# Antibody recognition of a multi-ubiquitin domain-containing protein

The target was a multi-ubiquitin domain-containing protein from Pseudomonadota.

Target sequence: MSANENAPGQQKAKHIFINGRPTAYDGDTITYTELVALANPGGTTDGVLFSVKYTGPNMSDGSLAEGGSIKLVNGMKFDVSRTNRS

Starting antibody Fv, with heavy (HC) and light (LC) chains each numbered sequentially: VH: QVQLVQSGAEVKKPGSSVKVSCKASGYTFTDSNYEWVRQAPGQGLEWMGIIDPSFGTTDYNQRFKGRVTITADESTSTAYMELSSLRSEDTAVYYCARRNPFEGGTLDLWGQGTLVTVSS VL: DIVMTQTPLSLSVTPGQPASISCRSSQSFDDEYDSLYLHWYLQKPGQSPQLLIYEVSNRASGVPDRFSGSGSGTDFTLKISRVEAEDVGVYYCMQALEFPFTFGQGTKLEIK

Modelled complex:
């Protein structure tokens, strides 16, 4: 069958790690909200602030603020943790 | 010292369960993920699953079809692996290992192994 | 599942001679960054496995420079430039690109 409507193979999945878990993400950009959901599947996020830090090949370590997004390259690693900066 | 110390060898009957412990010391337990790898006599290494103790999230090798349960107890700095419905082919040395969450499955610290023998 | 296939499965080497171990994956590591998930472990007789080479070519702490790793795509190689007695054991490649993580079958290195 033609895969026009579902042609994810044209947009190769990104191979990233979220808290040590390999993730084949279908997209070039990932949001803070998506990262938190992937790190804590089935858990509650209401009222909790998360720290999202990242590293990757040929890039400096960084962090992603709530409401932000970041362009993915293969091999990026994300550390999602609860923060107590309140 | 930084180490993982596992519980002692076990002899089990088919159909029973075994629960192996893996106690971490010398570092913060929740800074690492914990993986379980087994090795049947004279055979290679087989990955069983992983736990992130910070979130309690797990992932398992589907080869075990729900017979494996991996848990962690932060208060005792101990990870556990329980294998149910034991068969003779589950006879193996079971290892726990620490995974660096930023290195994509680098197992830089291993326990001493626990021999589980399943015999009728 | 990604299948990792090692050759040879057994290797007998005269001390001082080189050794080469091949690891082939059933799925291509097409992007150079995918190689970040190919690692090598050594299990010496009677011991737990230990990390030897990480991310294709980086030696773990304390690993002598006679060990080197290379490769891309589906084909990866571990080389020992001059085998010594303490190098005996079983060598495993491992992929950590996707669950389930998988090891090669192992290559047993012995001294002739």
């Amino acid at each position: 069958m033609s895969a026009n409507e579902n042609a994810p193979g044209q947009q190769k999945a990104k191979h990233i790690f979220i808290n040590g878990r390999p993730t084949a993400y279908d997209g070039d950009t990932i949001t803070y909200t998506e990262l938190v959901a992937l790190a804590n599947p089935g858990g509650t996020t209401d009222g909790v602030l998360f720290s999202v830090k990242y590293t990757g090949p040929n890039m400096s370590d960084g962090s992603l603020a709530e409401g932000g997004s970041i362009k993915l390259v293969n091999g990026m690693k994300f550390d999602v943790s609860r923060t107590n900066r309140s | 010292q930084v180490q993982l110390v596992q519980s002692g060898a076990e002899v089990k009957k088919p159909g029973s369960s075994v629960k192996v412990s893996c106690k971490a010391s010398g570092y913060t337990f929740t800074d690492s993920n914990y993986e379980w790898v087994r090795q049947a006599p004279g055979q290679g290494l087989e990955w069983m699953g992983i736990i992130d103790p910070s979130f309690g999230t797990t992932d398992y090798n589907q080869r075990f079809k729900g017979r494996v349960t991996i848990t962690a107890d932060e208060s005792t700095s101990t990870a556990y692996m329980e294998l149910s419905s034991l068969r003779s082919e589950d006879t193996a040395v079971y290892y726990c290992a620490r995974r660096n969450p930023f290195e994509g499955g680098t197992l830089d610290l291993w326990g001493q192994g626990t021999l589980v023998t399943v015999s009728s | 599942d990604i299948v990792m296939t090692q050759t040879p499965l057994s290797l007998s080497v005269t001390p001082g001679q080189p050794a080469s171990i091949s690891c082939r994956s059933s799925q291509s590591f097409d992007d150079e960054y995918d190689s970040l998930y190919l690692h090598w472990y050594l299990q010496k007789p009677g011991q737990s496995p230990q990390l030897l080479i990480y991310e294709v070519s980086n030696r773990a702490s304390g690993v002598p420079d006679r060990f080197s790793g290379s490769g891309s795509g589906t084909d990866f190689t571990l080389k020992i430039s001059r085998v010594e007695a303490e190098d005996v054991g079983v060598y495993y490649c491992m992929q950590a690109l996707e669950f389930p993580f998988t090891f090669g079958q192992g290559t047993k290195l012995e001294i002739k």

Every structure and every effect on binding described here came from computation, and none was measured.

## Design 1

The substitutions were D to F at HC position 59 and F to P at HC position 102. HC D59 had formed a salt bridge with target R21, and HC F102 had rested against target T55, K77 and D79.

The design scored far below the start, which remained the running best. No reliable binding pose emerged. Losing either the charge pair or the aromatic surface could have been responsible.

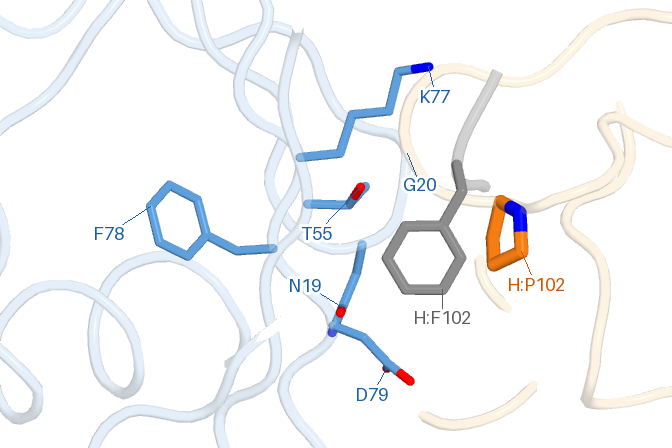
HC F to P at position 102, overlaid on the earlier pose near target T55, K77 and D79, with the old side chain gray, the new orange and the target blue. Each close-up shows one of several predicted models, with close polar atoms joined by dashes; the description keeps to bonds found in a majority of the models.

## Design 2

R to T at HC position 99 accompanied three LC substitutions: D to E at 31, E to D at 32 and Y to F at 37. HC R99 had hydrogen-bonded to the target's G20 backbone, and LC D31 to target N74, while LC E32 had no stable partner. LC Y37 had contacted target F17 and G75, hydrogen-bonding to the latter's backbone.

This combination came out ahead in the prediction and became the running best. LC F37 still lay against target F17, while the other new residues made no lasting contact. The lost hydrogen bonds were apparently dispensable, but the contacts did not explain the gain.

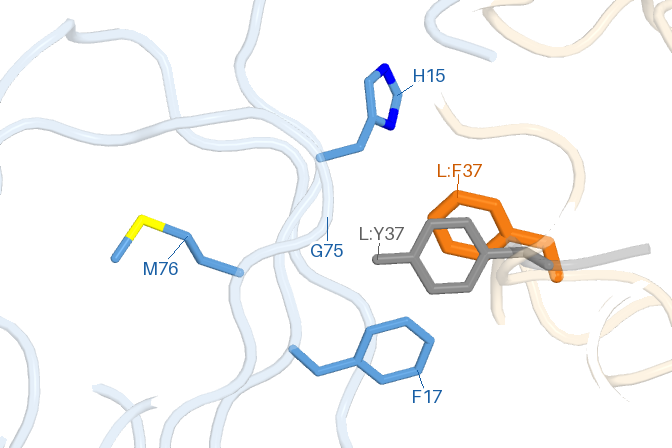
LC Y to F at position 37, beside target H15, F17 and G75.

## Design 3

The LC received F to G at position 99 and F to N at position 101. Both rings had covered target P22, and LC F99 had also met target R21.

The result fell far behind the running best in the prediction, with no dependable pose. Aromatic faces stack well against proline, so removing both probably left target P22 without a complementary surface.

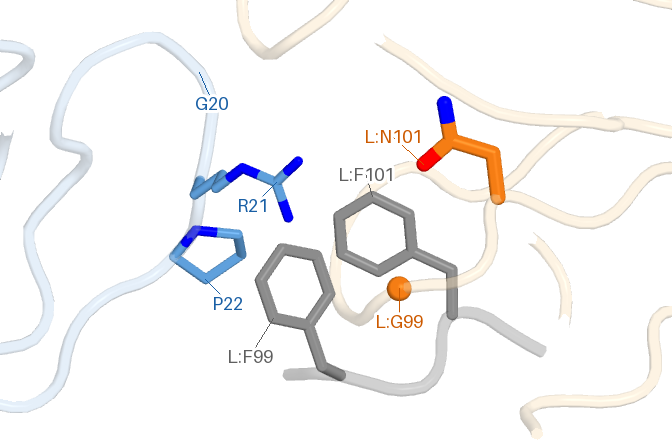
LC F to G at position 99 and F to N at 101, near target R21 and P22.

## Design 4

P to S at HC position 101 joined LC substitutions F to M at 29, Y to T at 33 and F to P at 99. HC P101 had shared a backbone hydrogen bond with target G20. LC F29 had no stable target contact, LC Y33 had met target H15, N74 and G75, and LC F99 had covered target R21 and P22.

It scored far below the running best and could not be placed with confidence. Lost aromatic packing and altered loop shapes were both plausible causes.

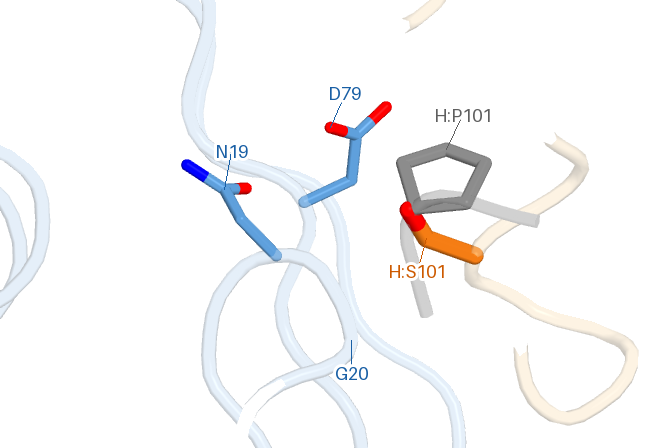
HC P to S at position 101, with target N19, G20 and D79.

## Design 5

This design paired G to L at HC position 104 with F to Q at LC position 99. The glycine had grazed target F17 and G20, and the phenylalanine had lain across target R21 and P22.

In the prediction, it came out far behind the running best. The antibody adopted a different pose, with HC L104 against target H15, P22, T23 and A24, and LC Q99 only brushing target R21. Added bulk, the missing ring or both may have disfavored the original arrangement.

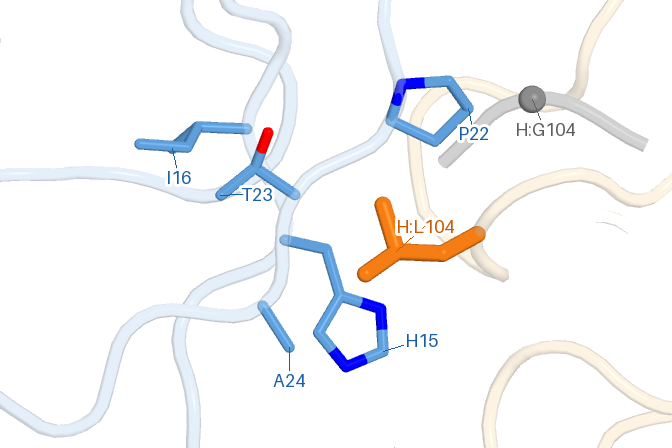
HC G to L at position 104, near target H15, P22, T23 and A24, with the old binder overlaid on the new pose.

## Design 6

The HC took S to E at position 54 and F to S at 102, and the LC took Y to N at 33 and E to W at 98. HC S54 and LC E98 had lightly touched target R82 and P22, respectively. HC F102 had packed against target K53, Y54, T55 and D79, and LC Y33 against target H15, N74 and G75.

The variant scored far below the running best, and its pose was uncertain. Small polar side chains probably could not replace the two rings.

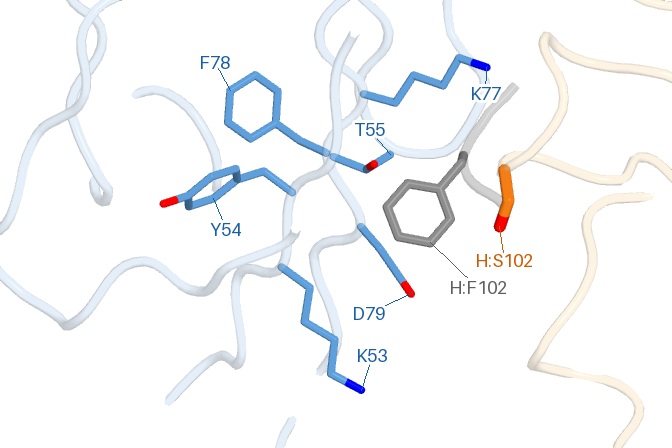
HC F to S at position 102, overlaid on the earlier pose beside target K53, Y54, T55 and D79.

## Design 7

P to L at HC position 53 came with F to S at LC position 101. The proline had no persistent target contact, whereas the ring had rested on target P22.

The pair came out far behind the running best, without a convincing predicted pose. Uncovering target P22 was a likely cost, although the HC proline may also have shaped its loop.

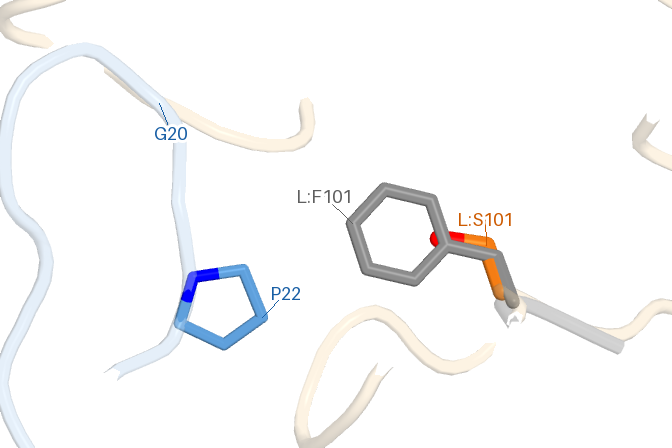
LC F to S at position 101, near target G20 and P22.

## Design 8

The substitutions were S to D at HC position 54, which had skirted target R82, and F to P at LC position 99, which had covered target R21 and P22.

Against the running best, this design scored far lower. No trustworthy pose showed whether the aspartate reached target R82. Proline removed an aromatic face and restricted the LC backbone, which may have outweighed any charge attraction.

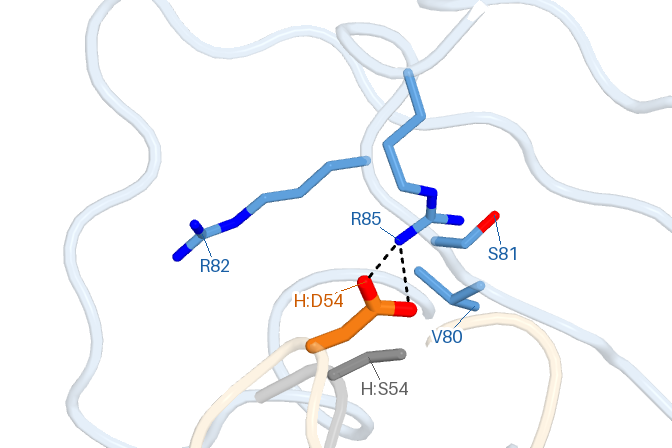
HC S to D at position 54, with target S81, R82 and R85.

## Design 9

D to N at HC position 59 was combined with Y to F at LC position 33. The aspartate had paired with target R21, and the tyrosine had contacted target H15, N74 and G75.

The prediction put this design far behind the running best and left its pose unresolved. Both substitutions roughly preserved shape, suggesting that the negative charge, the hydroxyl or both mattered.

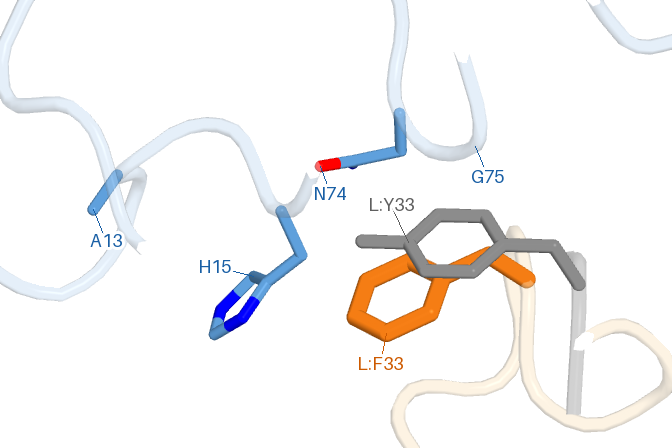
LC Y to F at position 33, beside target H15, N74 and G75.

## Design 10

D to N at HC position 52 accompanied S to P at LC position 35. HC D52 had hydrogen-bonded to target N19, while LC S35 had no lasting target contact.

The design scored above the running best and replaced it. LC P35 now lay against target G75, HC N52 only grazed target N19, and HC P101 lost its backbone bond to target G20. Proline may have added packing and steadied its loop, but neither substitution was tested alone.

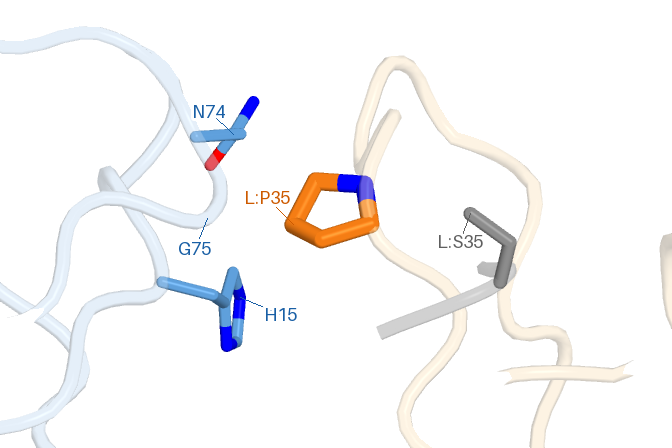
LC S to P at position 35, near target N74 and G75, with the old binder overlaid on the new pose.

## Design 11

This design carried G to K at HC position 104 and F to L at LC position 99. The glycine had brushed target F17 and K77, and the ring had spanned target R21 and P22.

It came out far behind the running best in the prediction. LC L99 retained only target P22, HC K104 scarcely met target K77, and HC F102 lost target F78. Leucine seemed an incomplete replacement for the ring, and the neighboring lysines may have repelled each other.

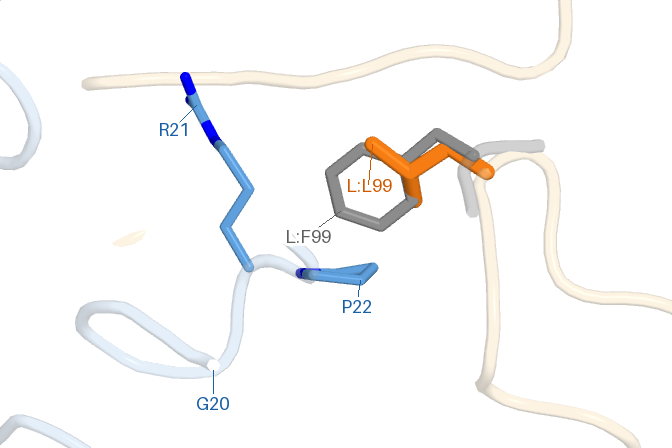
LC F to L at position 99, with target R21 and P22.

## Design 12

The HC substitutions were P to R at position 101 and G to D at 104, and those in the LC were F to I at 99 and F to V at 101. HC P101 had rested against target N19 and D79, and HC G104 had grazed target F17 and K77. The LC rings together had covered target R21 and P22.

The combination scored far below the running best. HC R101 kept target N19 and formed a salt bridge with D79, HC D104 remained marginal, and HC T57 gained target R21, A39 and P41. However, LC I99 held only target P22, LC V101 disengaged, and HC F102 lost target K77 and F78. The new interactions apparently could not offset the lost aromatic packing.

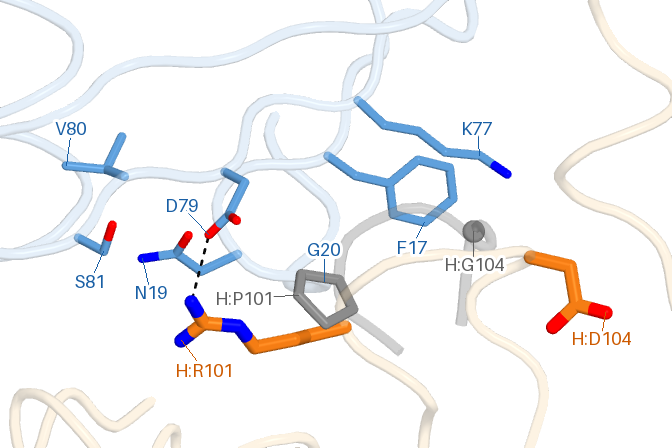
HC P to R at position 101 and G to D at 104, near target F17, N19, K77 and D79.

## Design 13

G to K at HC position 104 was paired with D to E at LC position 32. The glycine had lightly touched target F17 and K77. LC D32 had made packing and salt-bridge contacts with target K12, plus a backbone hydrogen bond to target N74.

The pair finished far behind the running best in the prediction. HC K104 pressed against target K77, LC E32 had no stable partner, and HC F102 lost target K77 and F78. Lysine may have crowded that ring, while the longer acid may have fitted this loop less well.

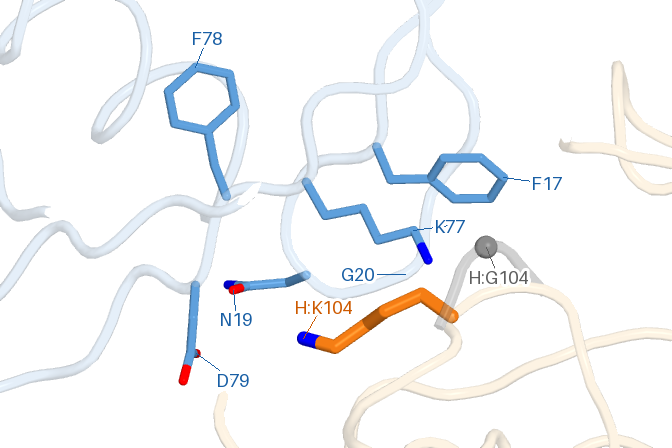
HC G to K at position 104, beside target F17, K77 and F78.

## Design 14

E to S at HC position 103 came with A to V at LC position 96. The glutamate had just reached target K77, and the alanine had brushed target F17 and P22.

This design scored above the running best, and both substitutions were kept. The new residues made the same faint contacts as the old, leaving the gain unexplained.

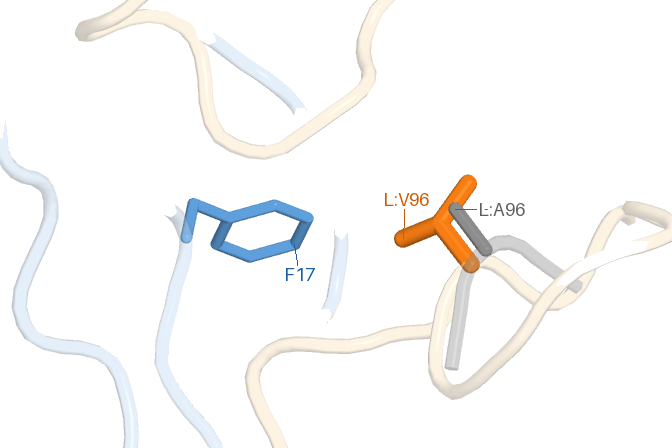
LC A to V at position 96, next to target F17.

## Design 15

The HC received F to K at position 102 and G to M at position 104. The ring had packed across target K53 to T55 and K77 to D79, while the glycine had grazed target F17 and K77.

In the prediction, it came out far behind the running best. HC M104 settled against target F17 and G75, and LC D32 gained a salt bridge with target K12, but HC K102 hardly touched target K77. HC P101 lost target N19 and D79, and LC E55 lost its salt bridge with target K77. A flexible cation was probably a poor substitute for a ring on this lysine-flanked surface.

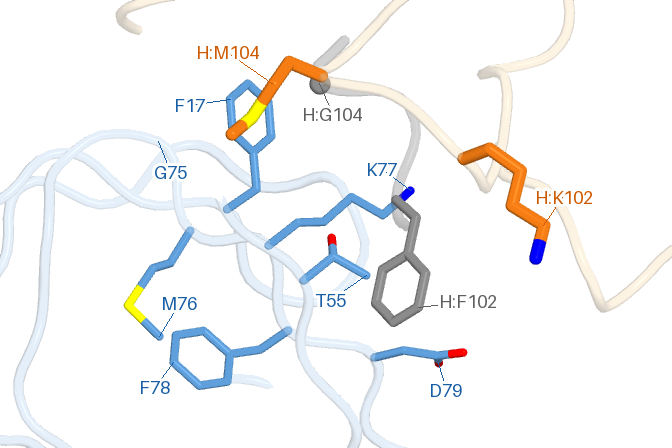
HC F to K at position 102 and G to M at 104, near target F17, G75 and K77.

## What the target favored

Design 14 was the overall best and scored far above the start. It carried HC N52, T99 and S103 with LC E31, D32, P35, F37 and V96, accumulated from designs 2, 10 and 14.

Final sequence: VH: QVQLVQSGAEVKKPGSSVKVSCKASGYTFTDSNYEWVRQAPGQGLEWMGIINPSFGTTDYNQRFKGRVTITADESTSTAYMELSSLRSEDTAVYYCARTNPFSGGTLDLWGQGTLVTVSS VL: DIVMTQTPLSLSVTPGQPASISCRSSQSFDEDYDPLFLHWYLQKPGQSPQLLIYEVSNRASGVPDRFSGSGSGTDFTLKISRVEAEDVGVYYCMQVLEFPFTFGQGTKLEIK

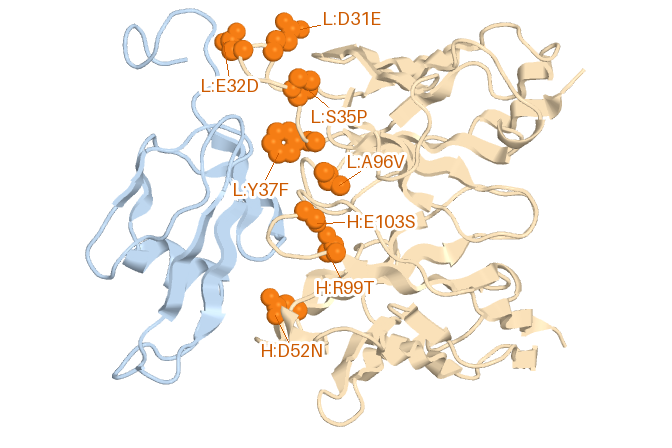
The final complex, with the target pale blue, the binder pale orange and side chains that differ from the start as orange spheres.

The predictions favored an interface built on aromatic side chains. HC F102 covered the target strands around T55 and K77, and HC F55 met target N40, F50 and V80 to R82. LC F99 and F101 covered target P22, LC F37 met target H15 and F17, and LC Y33 met target N74. Acids at HC 59 and LC 55 complemented target R21 and K77, while HC N33 hydrogen-bonded to the target's N19 backbone.

Predicted gains came from substitutions around these positions that preserved the rings and both charge pairs. The predictions disfavored designs that removed those rings, neutralized HC D59 or replaced HC G104, even when new contacts appeared. Because substitutions always came in groups, each of these preferences remained an inference.